The binder, a nanobody, covered a mostly helical surface of an EthD domain-containing protein from Aspergillaceae. Nonpolar side chains lay there among charged and polar ones, and a few strand and loop residues completed the patch. The structures and binding outcomes described here all came from computational prediction, and none was measured.

Target sequence: MPFKILLKATRLPDTSPSTFKSRLESHIDLVKRLTGPDFPLSHRRSYINRPTTPSAEGTYPTTVLLGQQSDFSFDSIAELTFEDEAAFERFQKRVMEPEIAKLIQEDENGWSDREKLGIVVLGEVRETRR

Starting nanobody: QVQLAESGGGLVQAGGSLRLSCAASGRTGSITFMGWFRQAPGKERDFVAGIRIWTGIIYYADSVKGRFTITRDNYKNTLYLQMDSLKPEDTAVYYCKGTTANIKRGRNEDVWGQGTLVTVSS

Modelled complex:
Amino acid sequence: MPFKILLKATRLPDTSPSTFKSRLESHIDLVKRLTGPDFPLSHRRSYINRPTTPSAEGTYPTTVLLGQQSDFSFDSIAELTFEDEAAFERFQKRVMEPEIAKLIQEDENGWSDREKLGIVVLGEVRETRR
Amino acid sequence: QVQLAESGGGLVQAGGSLRLSCAASGRTGSITFMGWFRQAPGKERDFVAGIRIWTGIIYYADSVKGRFTITRDNYKNTLYLQMDSLKPEDTAVYYCKGTTANIKRGRNEDVWGQGTLVTVSS
């Protein structure tokens, strides 16, 4: 049974959306190198669409179709898919090894708001197609 | 299926130091948080310090900042609390808490150790 988690990540206040995207993409490459065969089968990232140029107030608001700007304060979601729960546990153990954890956490400094990182287990995934 | 065992408590004079240990056993890979709480006589358990396992972010209560330090040994699944510059007000039973993700039951579960007494004499 595939095992899936969802990550919600937020940029630091002084980080532009484009810098956040660039740094997160390189960060995932680093995590892949550090974890090798324990890396998930799939690591799928979706980024909130934000302007390249800040507003007069220095913000990067998204286009909200329904809701408030504050409902979309995060900058990305990622869906990680593993073969099973045991595969996820191997990944978790690998990223928590002291030397690897240090490298991962150091690479996050300066662009990612780790206080706002959210991680949750996804349940059953269903899809309807036309 | 996680058990926590504290050790390292004792009697120490004000200004002294102690190091507490919390050894986790069982399904330790499911732990998402580990931390220390303390309970003085007649009081509720108060947060002292803790670590979010995924991010490595460490939190301290204001009353212990600069005096207490958390470290963790992932290979031994052990959380340490170094307590320096101890005050009589630090006298309490210190409890280790772990929060686990129980995927089969679809919930987070808290587990507590039995506690270790720290007495700081003036």
């Amino acid at each position: 049974m595939p095992f899936k988690i969802l990550l919600k990540a937020t940029r630091l206040p002084d980080t532009s959306p484009s810098t956040f995207k660039s740094r997160l993409e390189s960060h995932i490459d680093l995590v892949k190198r550090l974890t090798g065969p324990d890396f998930p089968l799939s690591h799928r990232r979706s980024y909130i669409n934000r302007p390249t140029t800040p507003s007069a107030e220095g913000t990067y608001p998204t286009t909200v179709l329904l809701g408030q700007q504050s409902d979309f304060s995060f900058d990305s979601i990622a869906e990680l898919t593993f073969e099973d729960e045991a595969a996820f546990e191997r990944f978790q153990k690998r990223v928590m090894e002291p030397e690897i954890a240090k490298l991962i956490q150091e690479d996050e400094n300066g662009w990612s708001d780790r206080e706002k990182l959210g991680i949750v287990v996804l349940g059953e995934v269903r899809e309807t197609r036309r | 299926q996680v058990q926590l065992a504290e050790s390292g408590g004792g009697l120490v004079q004000a200004g002294g130091s102690l190091r507490l240990s919390c050894a986790a056993s069982g399904r330790t890979g499911s732990i998402t948080f580990m931390g220390w709480f303390r309970q003085a006589p007649g009081k509720e358990r108060d947060f002292v310090a803790g670590i979010r396992i995924w991010t490595g972010i460490i939190y301290y209560a204001d009353s212990v900042k600069g005096r207490f330090t958390i470290t963790r040994d992932n290979y031994k699944n052990t959380l340490y609390l170094q307590m320096d510059s101890l005050k009589p007000e630090d006298t309490a039973v210190y409890y280790c808490k772990g929060t686990t993700a129980n995927i089969k039951r679809g919930r987070n579960e808290d587990v507590w150790g039995q506690g270790t007494l720290v007495t700081v004499s003036s």

Residues are numbered sequentially along each chain, without an antibody numbering scheme. Each design was made from, and compared with, the current lead, meaning the best sequence up to that point.

## Design 1: p.Ile53Ala

The change p.Ile53Ala shortened a CDR2 side chain that rested against Met96, in a target helix. Predicted binding was essentially unchanged, and the starting nanobody remained the current lead. Alanine still reached Met96, which suggested that the additional carbons of isoleucine contributed little.

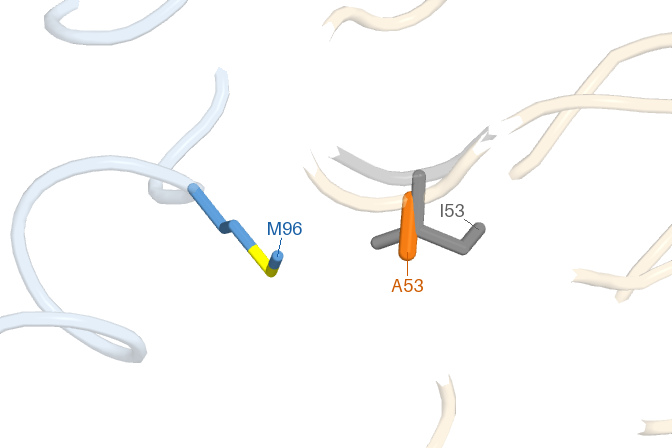
The p.Ile53Ala change beside target Met96, with the old side chain in gray, the new one in orange and the target in blue. Only one of the repeated predictions is pictured each time, with dashes for its possible hydrogen bonds; the text goes by what most predictions agree on, which may be fewer bonds.

## Design 2: p.Gly29Ser

In CDR1, p.Gly29Ser added a small side chain to a residue whose backbone formed a hydrogen bond with target Gln92. The change was predicted to strengthen binding, and this design became the current lead. Serine kept the backbone bond, while elsewhere binder Tyr59 lost its hydrogen bond to target Glu115. These contacts did not explain the gain, although replacing a flexible glycine may have steadied the loop.

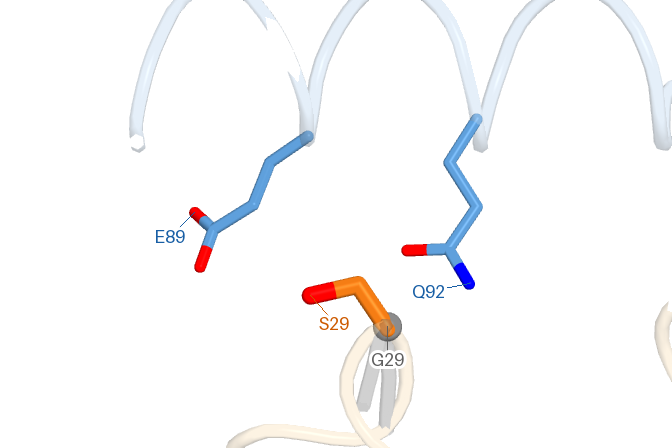
The p.Gly29Ser change with target Glu89 and Gln92.

## Design 3: p.Ile53Ser/p.Trp54Ile

Adjacent CDR2 residues were replaced in p.Ile53Ser/p.Trp54Ile. Ile53 had touched target Met96, and Trp54 had lain against target Phe88, Gln92, Val95, Met96 and Ile119. The pair was predicted to weaken binding greatly and was dropped. The nanobody could no longer be placed reliably on the target, so no new contacts could be assigned. Loss of the broad tryptophan ring from a largely nonpolar patch was a plausible cause, but its effect could not be separated from that of the serine.

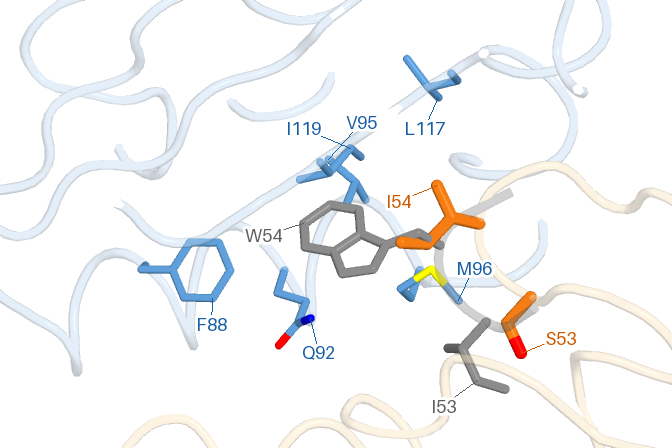
The p.Ile53Ser/p.Trp54Ile changes with target Phe88, Gln92, Val95, Met96, Leu117 and Ile119.

## Design 4: p.Ile103Pro

Ile103 in CDR3 contacted Phe3 on a target strand and Glu85 on a target helix. Its replacement, p.Ile103Pro, was predicted to weaken binding, so isoleucine stayed. Proline touched the same target residues, leaving the loss without an obvious explanation in the contacts. Its ring restricts the backbone and removes an amide hydrogen, either of which might have suited this loop poorly.

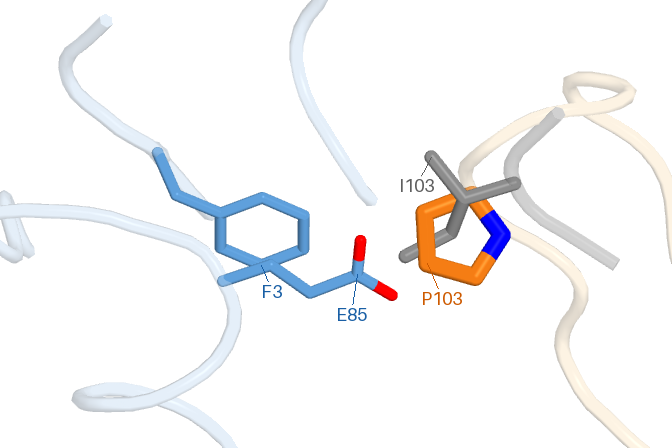
The p.Ile103Pro change beside target Phe3 and Glu85.

## Design 5: p.Ile57Asn

With p.Ile57Asn, a polar amide replaced a CDR2 side chain that leaned on target Arg114 and Glu115. Weaker binding was predicted, and the change was set aside. Asparagine only grazed those residues. Binder Thr55 also lost its backbone hydrogen bond to Arg114, although binder Trp54 gained contact with target Phe91. Arginine and glutamate have nonpolar stems beneath their charged tips, and isoleucine probably fitted against these better.

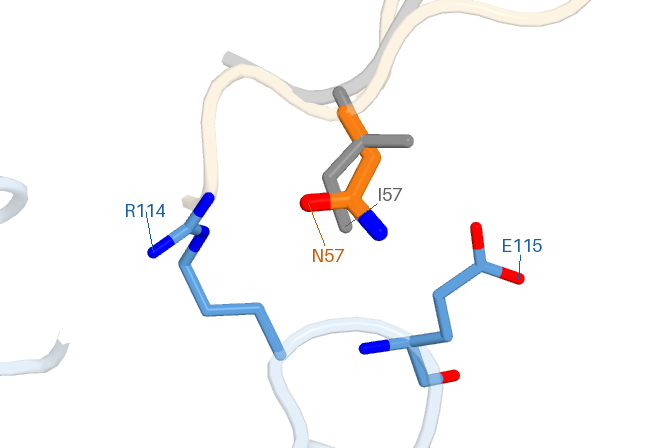
The p.Ile57Asn change with target Arg114 and Glu115.

## Design 6: p.Thr55Val

The change p.Thr55Val exchanged a hydroxyl for a methyl group in CDR2. In the current lead, the backbone of Thr55 formed hydrogen bonds with target Gln105 and Arg114. Computed binding stayed about level, and threonine was retained. Valine kept the bond to Arg114, lacked the one to Gln105 and touched target Leu117, while binder Tyr59 regained its bond to target Glu115. The gains and losses may have offset one another, and the hydroxyl appeared dispensable.

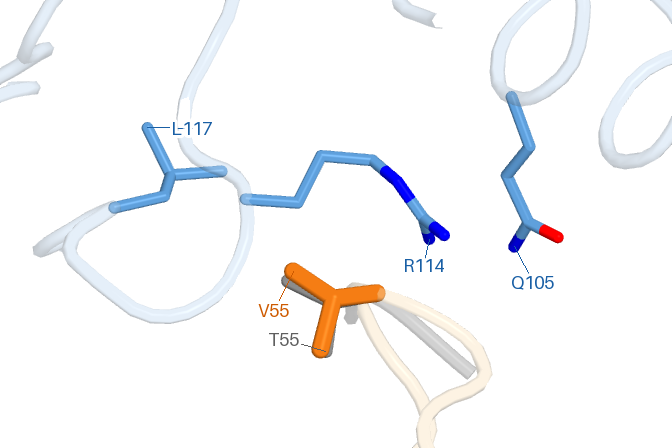
The p.Thr55Val change among target Gln105, Arg114 and Leu117.

## Design 7: p.Trp54Met

In p.Trp54Met, a flexible nonpolar chain replaced the CDR2 ring that spanned target Phe88, Gln92, Val95, Met96 and Ile119. This was predicted to weaken binding and was not carried forward. Methionine retained contact only with Ile119. Nonpolar character alone thus seemed insufficient, probably because bridging the helix and the strand called for a wide, flat side chain.

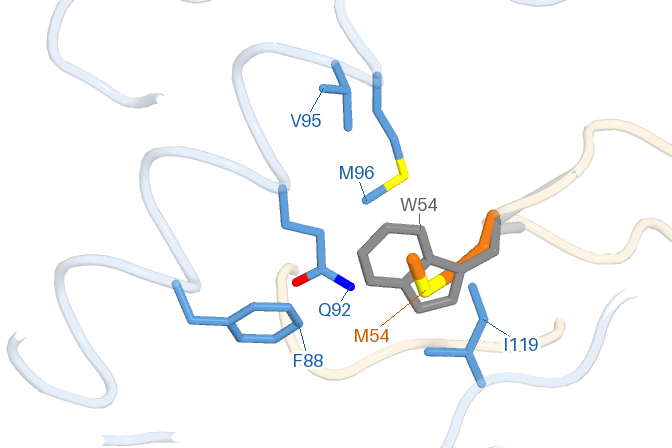
The p.Trp54Met change with target Phe88, Gln92, Val95, Met96 and Ile119.

## Design 8: p.Ser29Thr/p.Ile53Leu

The combination p.Ser29Thr/p.Ile53Leu altered the CDR1 serine whose backbone bonded to target Gln92 and the CDR2 isoleucine that touched target Met96. Together the changes were predicted to strengthen binding, and both passed into the current lead. Thr29 preserved the backbone bond and added contact with target Lys93, whereas Leu53 only brushed Met96. The extra methyl group of threonine may have helped by meeting the lysine stem, but neither change was tested alone, so neither could be credited.

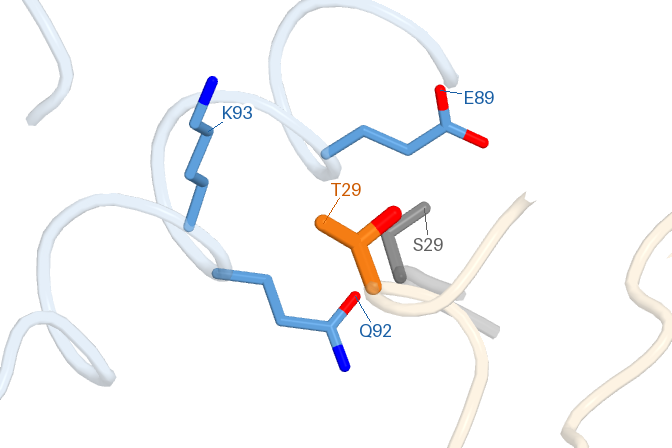
The p.Ser29Thr change with target Glu89, Gln92 and Lys93.

## Design 9: p.Leu53Asp

The change p.Leu53Asp placed a negative charge in CDR2, where leucine made only glancing contact with target Met96. It was predicted to weaken binding severely, and leucine was kept. No dependable bound arrangement emerged. Since isoleucine, alanine and leucine had all been accommodated, polarity was a likelier cause than size: a carboxylate is costly to strip of water beside a nonpolar residue such as methionine.

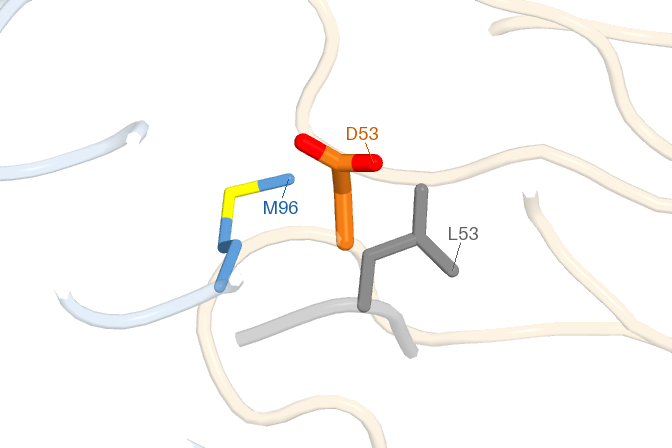
The p.Leu53Asp change beside target Met96.

## Design 10: p.Arg27Asn/p.Ile103Gly

Before the changes p.Arg27Asn/p.Ile103Gly, Arg27 in CDR1 formed a salt bridge with target Glu89, and Ile103 in CDR3 sat against target Phe3, Glu85 and Phe88. Binding was predicted to weaken sharply, leaving the current lead as it was. Neither new residue maintained contact with the target. Removal of the charge pair, removal of the nonpolar contact and the added flexibility of glycine could each have contributed, in unknown proportions.

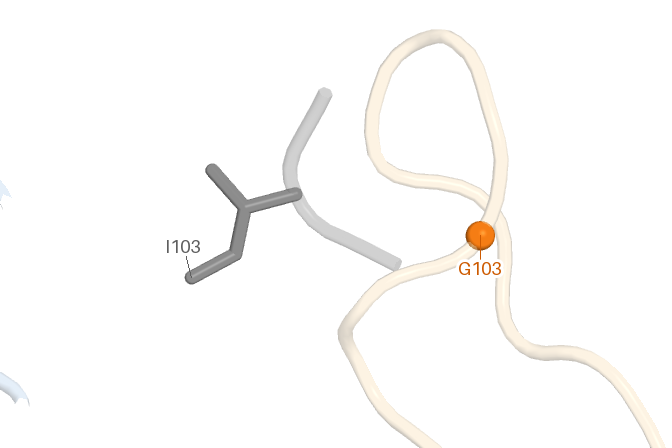
The p.Ile103Gly change, with the previous binder superimposed on the new pose and no target residue near enough to be drawn.

## Design 11: p.Arg27Tyr/p.Ile57Trp

Aromatic side chains entered CDR1 and CDR2 through p.Arg27Tyr/p.Ile57Trp. Arg27 had paired with the charge of target Glu89, and Ile57 had lain along target Arg114 and Glu115. This design was predicted to weaken binding by a wide margin and was discarded. Tyr27 formed a hydrogen bond to Glu89 in place of the salt bridge, and Trp57 touched Arg114 but not Glu115. The lost charge attraction, an awkward fit of the bulky tryptophan, or both may have been responsible.

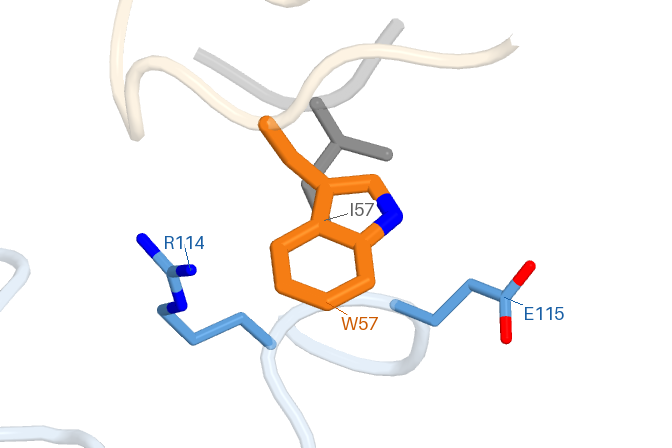
The p.Ile57Trp change with target Arg114 and Glu115.

## Design 12: p.Thr29Leu

A longer, nonpolar side chain was introduced into CDR1 by p.Thr29Leu. Threonine had touched target Lys93 and bonded through its backbone to target Gln92. The change was predicted to strengthen binding and was adopted into the current lead. Leucine kept the backbone bond and settled against target Glu89, Gln92 and Lys93. These residues shared one face of a helix, and their carbon stems probably offered a ledge that leucine covered more fully than the smaller residues had.

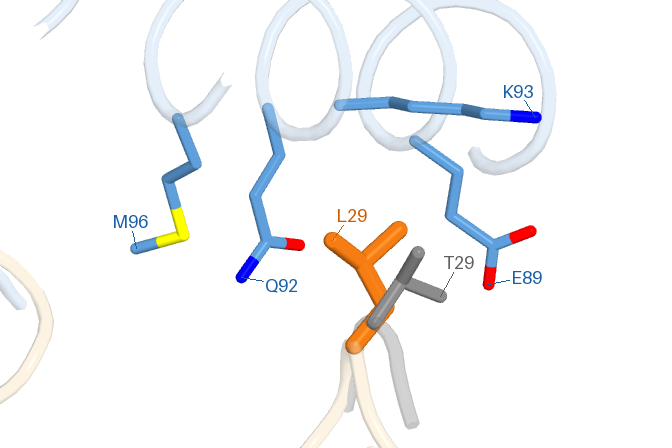
The p.Thr29Leu change with target Glu89, Gln92, Lys93 and Met96.

## Design 13: p.Trp54Leu

The change p.Trp54Leu substituted a branched aliphatic side chain for the CDR2 tryptophan, which at this stage contacted target Phe88, Gln92, Met96 and Ile119. Much weaker binding was predicted, and tryptophan remained. Leucine merely skimmed Gln92, Met96 and Ile119, and neighbouring binder Thr55 lost its backbone bond to target Gln105. Like methionine, leucine appeared too small to cover the patch, and the effect may have spread along the loop.

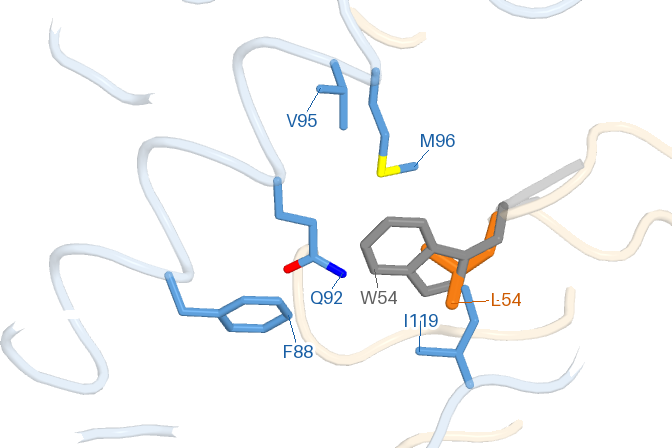
The p.Trp54Leu change among target Phe88, Gln92, Val95, Met96 and Ile119.

## Design 14: p.Thr99Val

In CDR3, p.Thr99Val removed the hydroxyl from a residue that had no persistent contact with the target. It made no appreciable difference to predicted binding and was not kept. Valine did not engage the target either, consistent with a swap of similar shapes away from the contact surface.

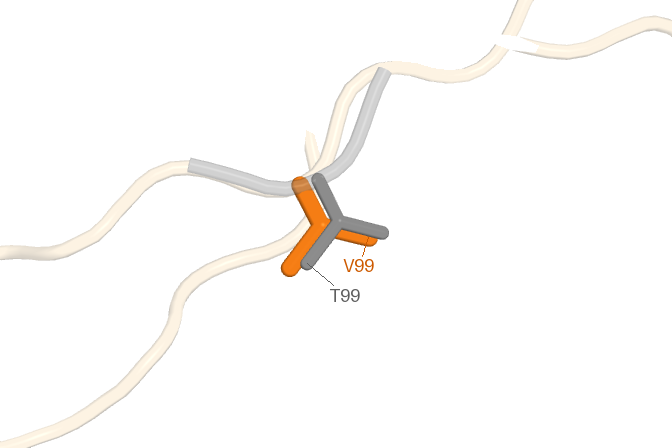
The p.Thr99Val change, with no target residue close enough to be drawn.

## Design 15: p.Ile57Arg

With p.Ile57Arg, a long, positively charged side chain replaced the CDR2 isoleucine resting on target Arg114 and Glu115. The change was predicted to weaken binding greatly and was rejected. The bound position was too uncertain for contacts to be read. Arginine could in principle have paired with Glu115, but repulsion from Arg114 or excess length may have prevailed. The asparagine and tryptophan designs were also compatible with a preference for a compact nonpolar residue here.

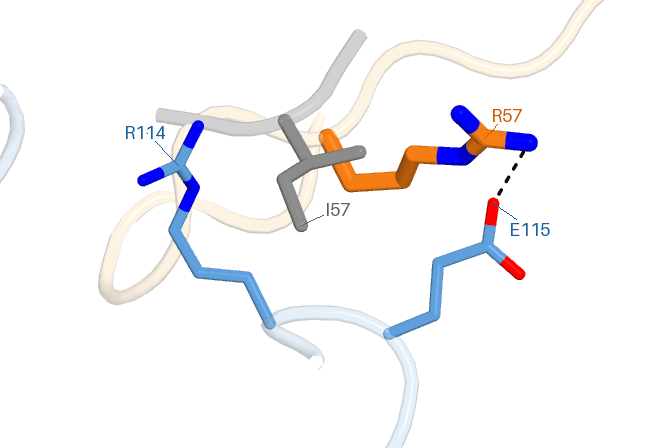
The p.Ile57Arg change beside target Arg114 and Glu115.

## The resulting nanobody

Design 12 was the best overall. It differed from the starting nanobody by p.Gly29Leu/p.Ile53Leu and was predicted to bind far more strongly, although confidence in its modelled interface was only moderate.

Final sequence: QVQLAESGGGLVQAGGSLRLSCAASGRTLSITFMGWFRQAPGKERDFVAGIRLWTGIIYYADSVKGRFTITRDNYKNTLYLQMDSLKPEDTAVYYCKGTTANIKRGRNEDVWGQGTLVTVSS

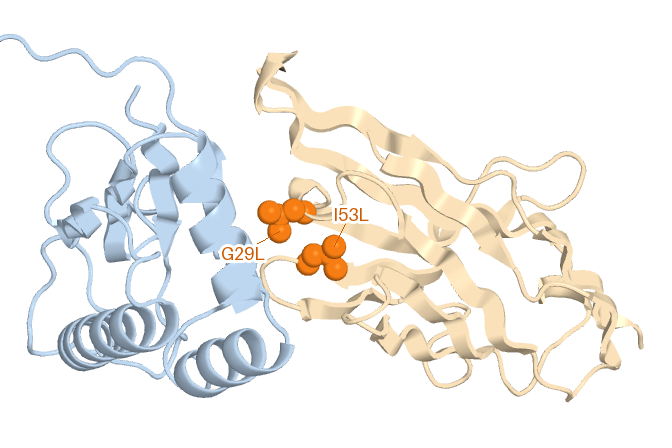
The whole final complex, with the target in pale blue, the binder in pale orange and the side chains that differ from the start as orange spheres.

## What the predictions favored

The predictions favored nonpolar binder side chains matched in shape to the target's hydrophobic patch and to the stems of its polar residues. At binder position 54 this meant tryptophan, spread across target Phe88, Gln92, Met96 and Ile119. At position 29, leucine did best, covering target Glu89, Gln92 and Lys93 while preserving the backbone hydrogen bond. Isoleucine was preferred at position 57, against target Arg114 and Glu115, and at position 103, against target Phe3 and Glu85.

Binder position 53 accepted small or medium nonpolar residues, and position 55, which bonded through its backbone, accepted threonine or valine. The final interface also included a hydrogen bond from binder Arg52 to the backbone of target Leu117, and contacts from framework Asn74 and Tyr75 to target Pro98, but these positions were never varied.

The predictions disfavored methionine or leucine at binder position 54, aspartate at 53, asparagine or arginine at 57, and proline at 103. Keeping binder Arg27 also seemed prudent, as did avoiding serine at 53, isoleucine at 54, tryptophan at 57 and glycine at 103, although that evidence came only from paired changes.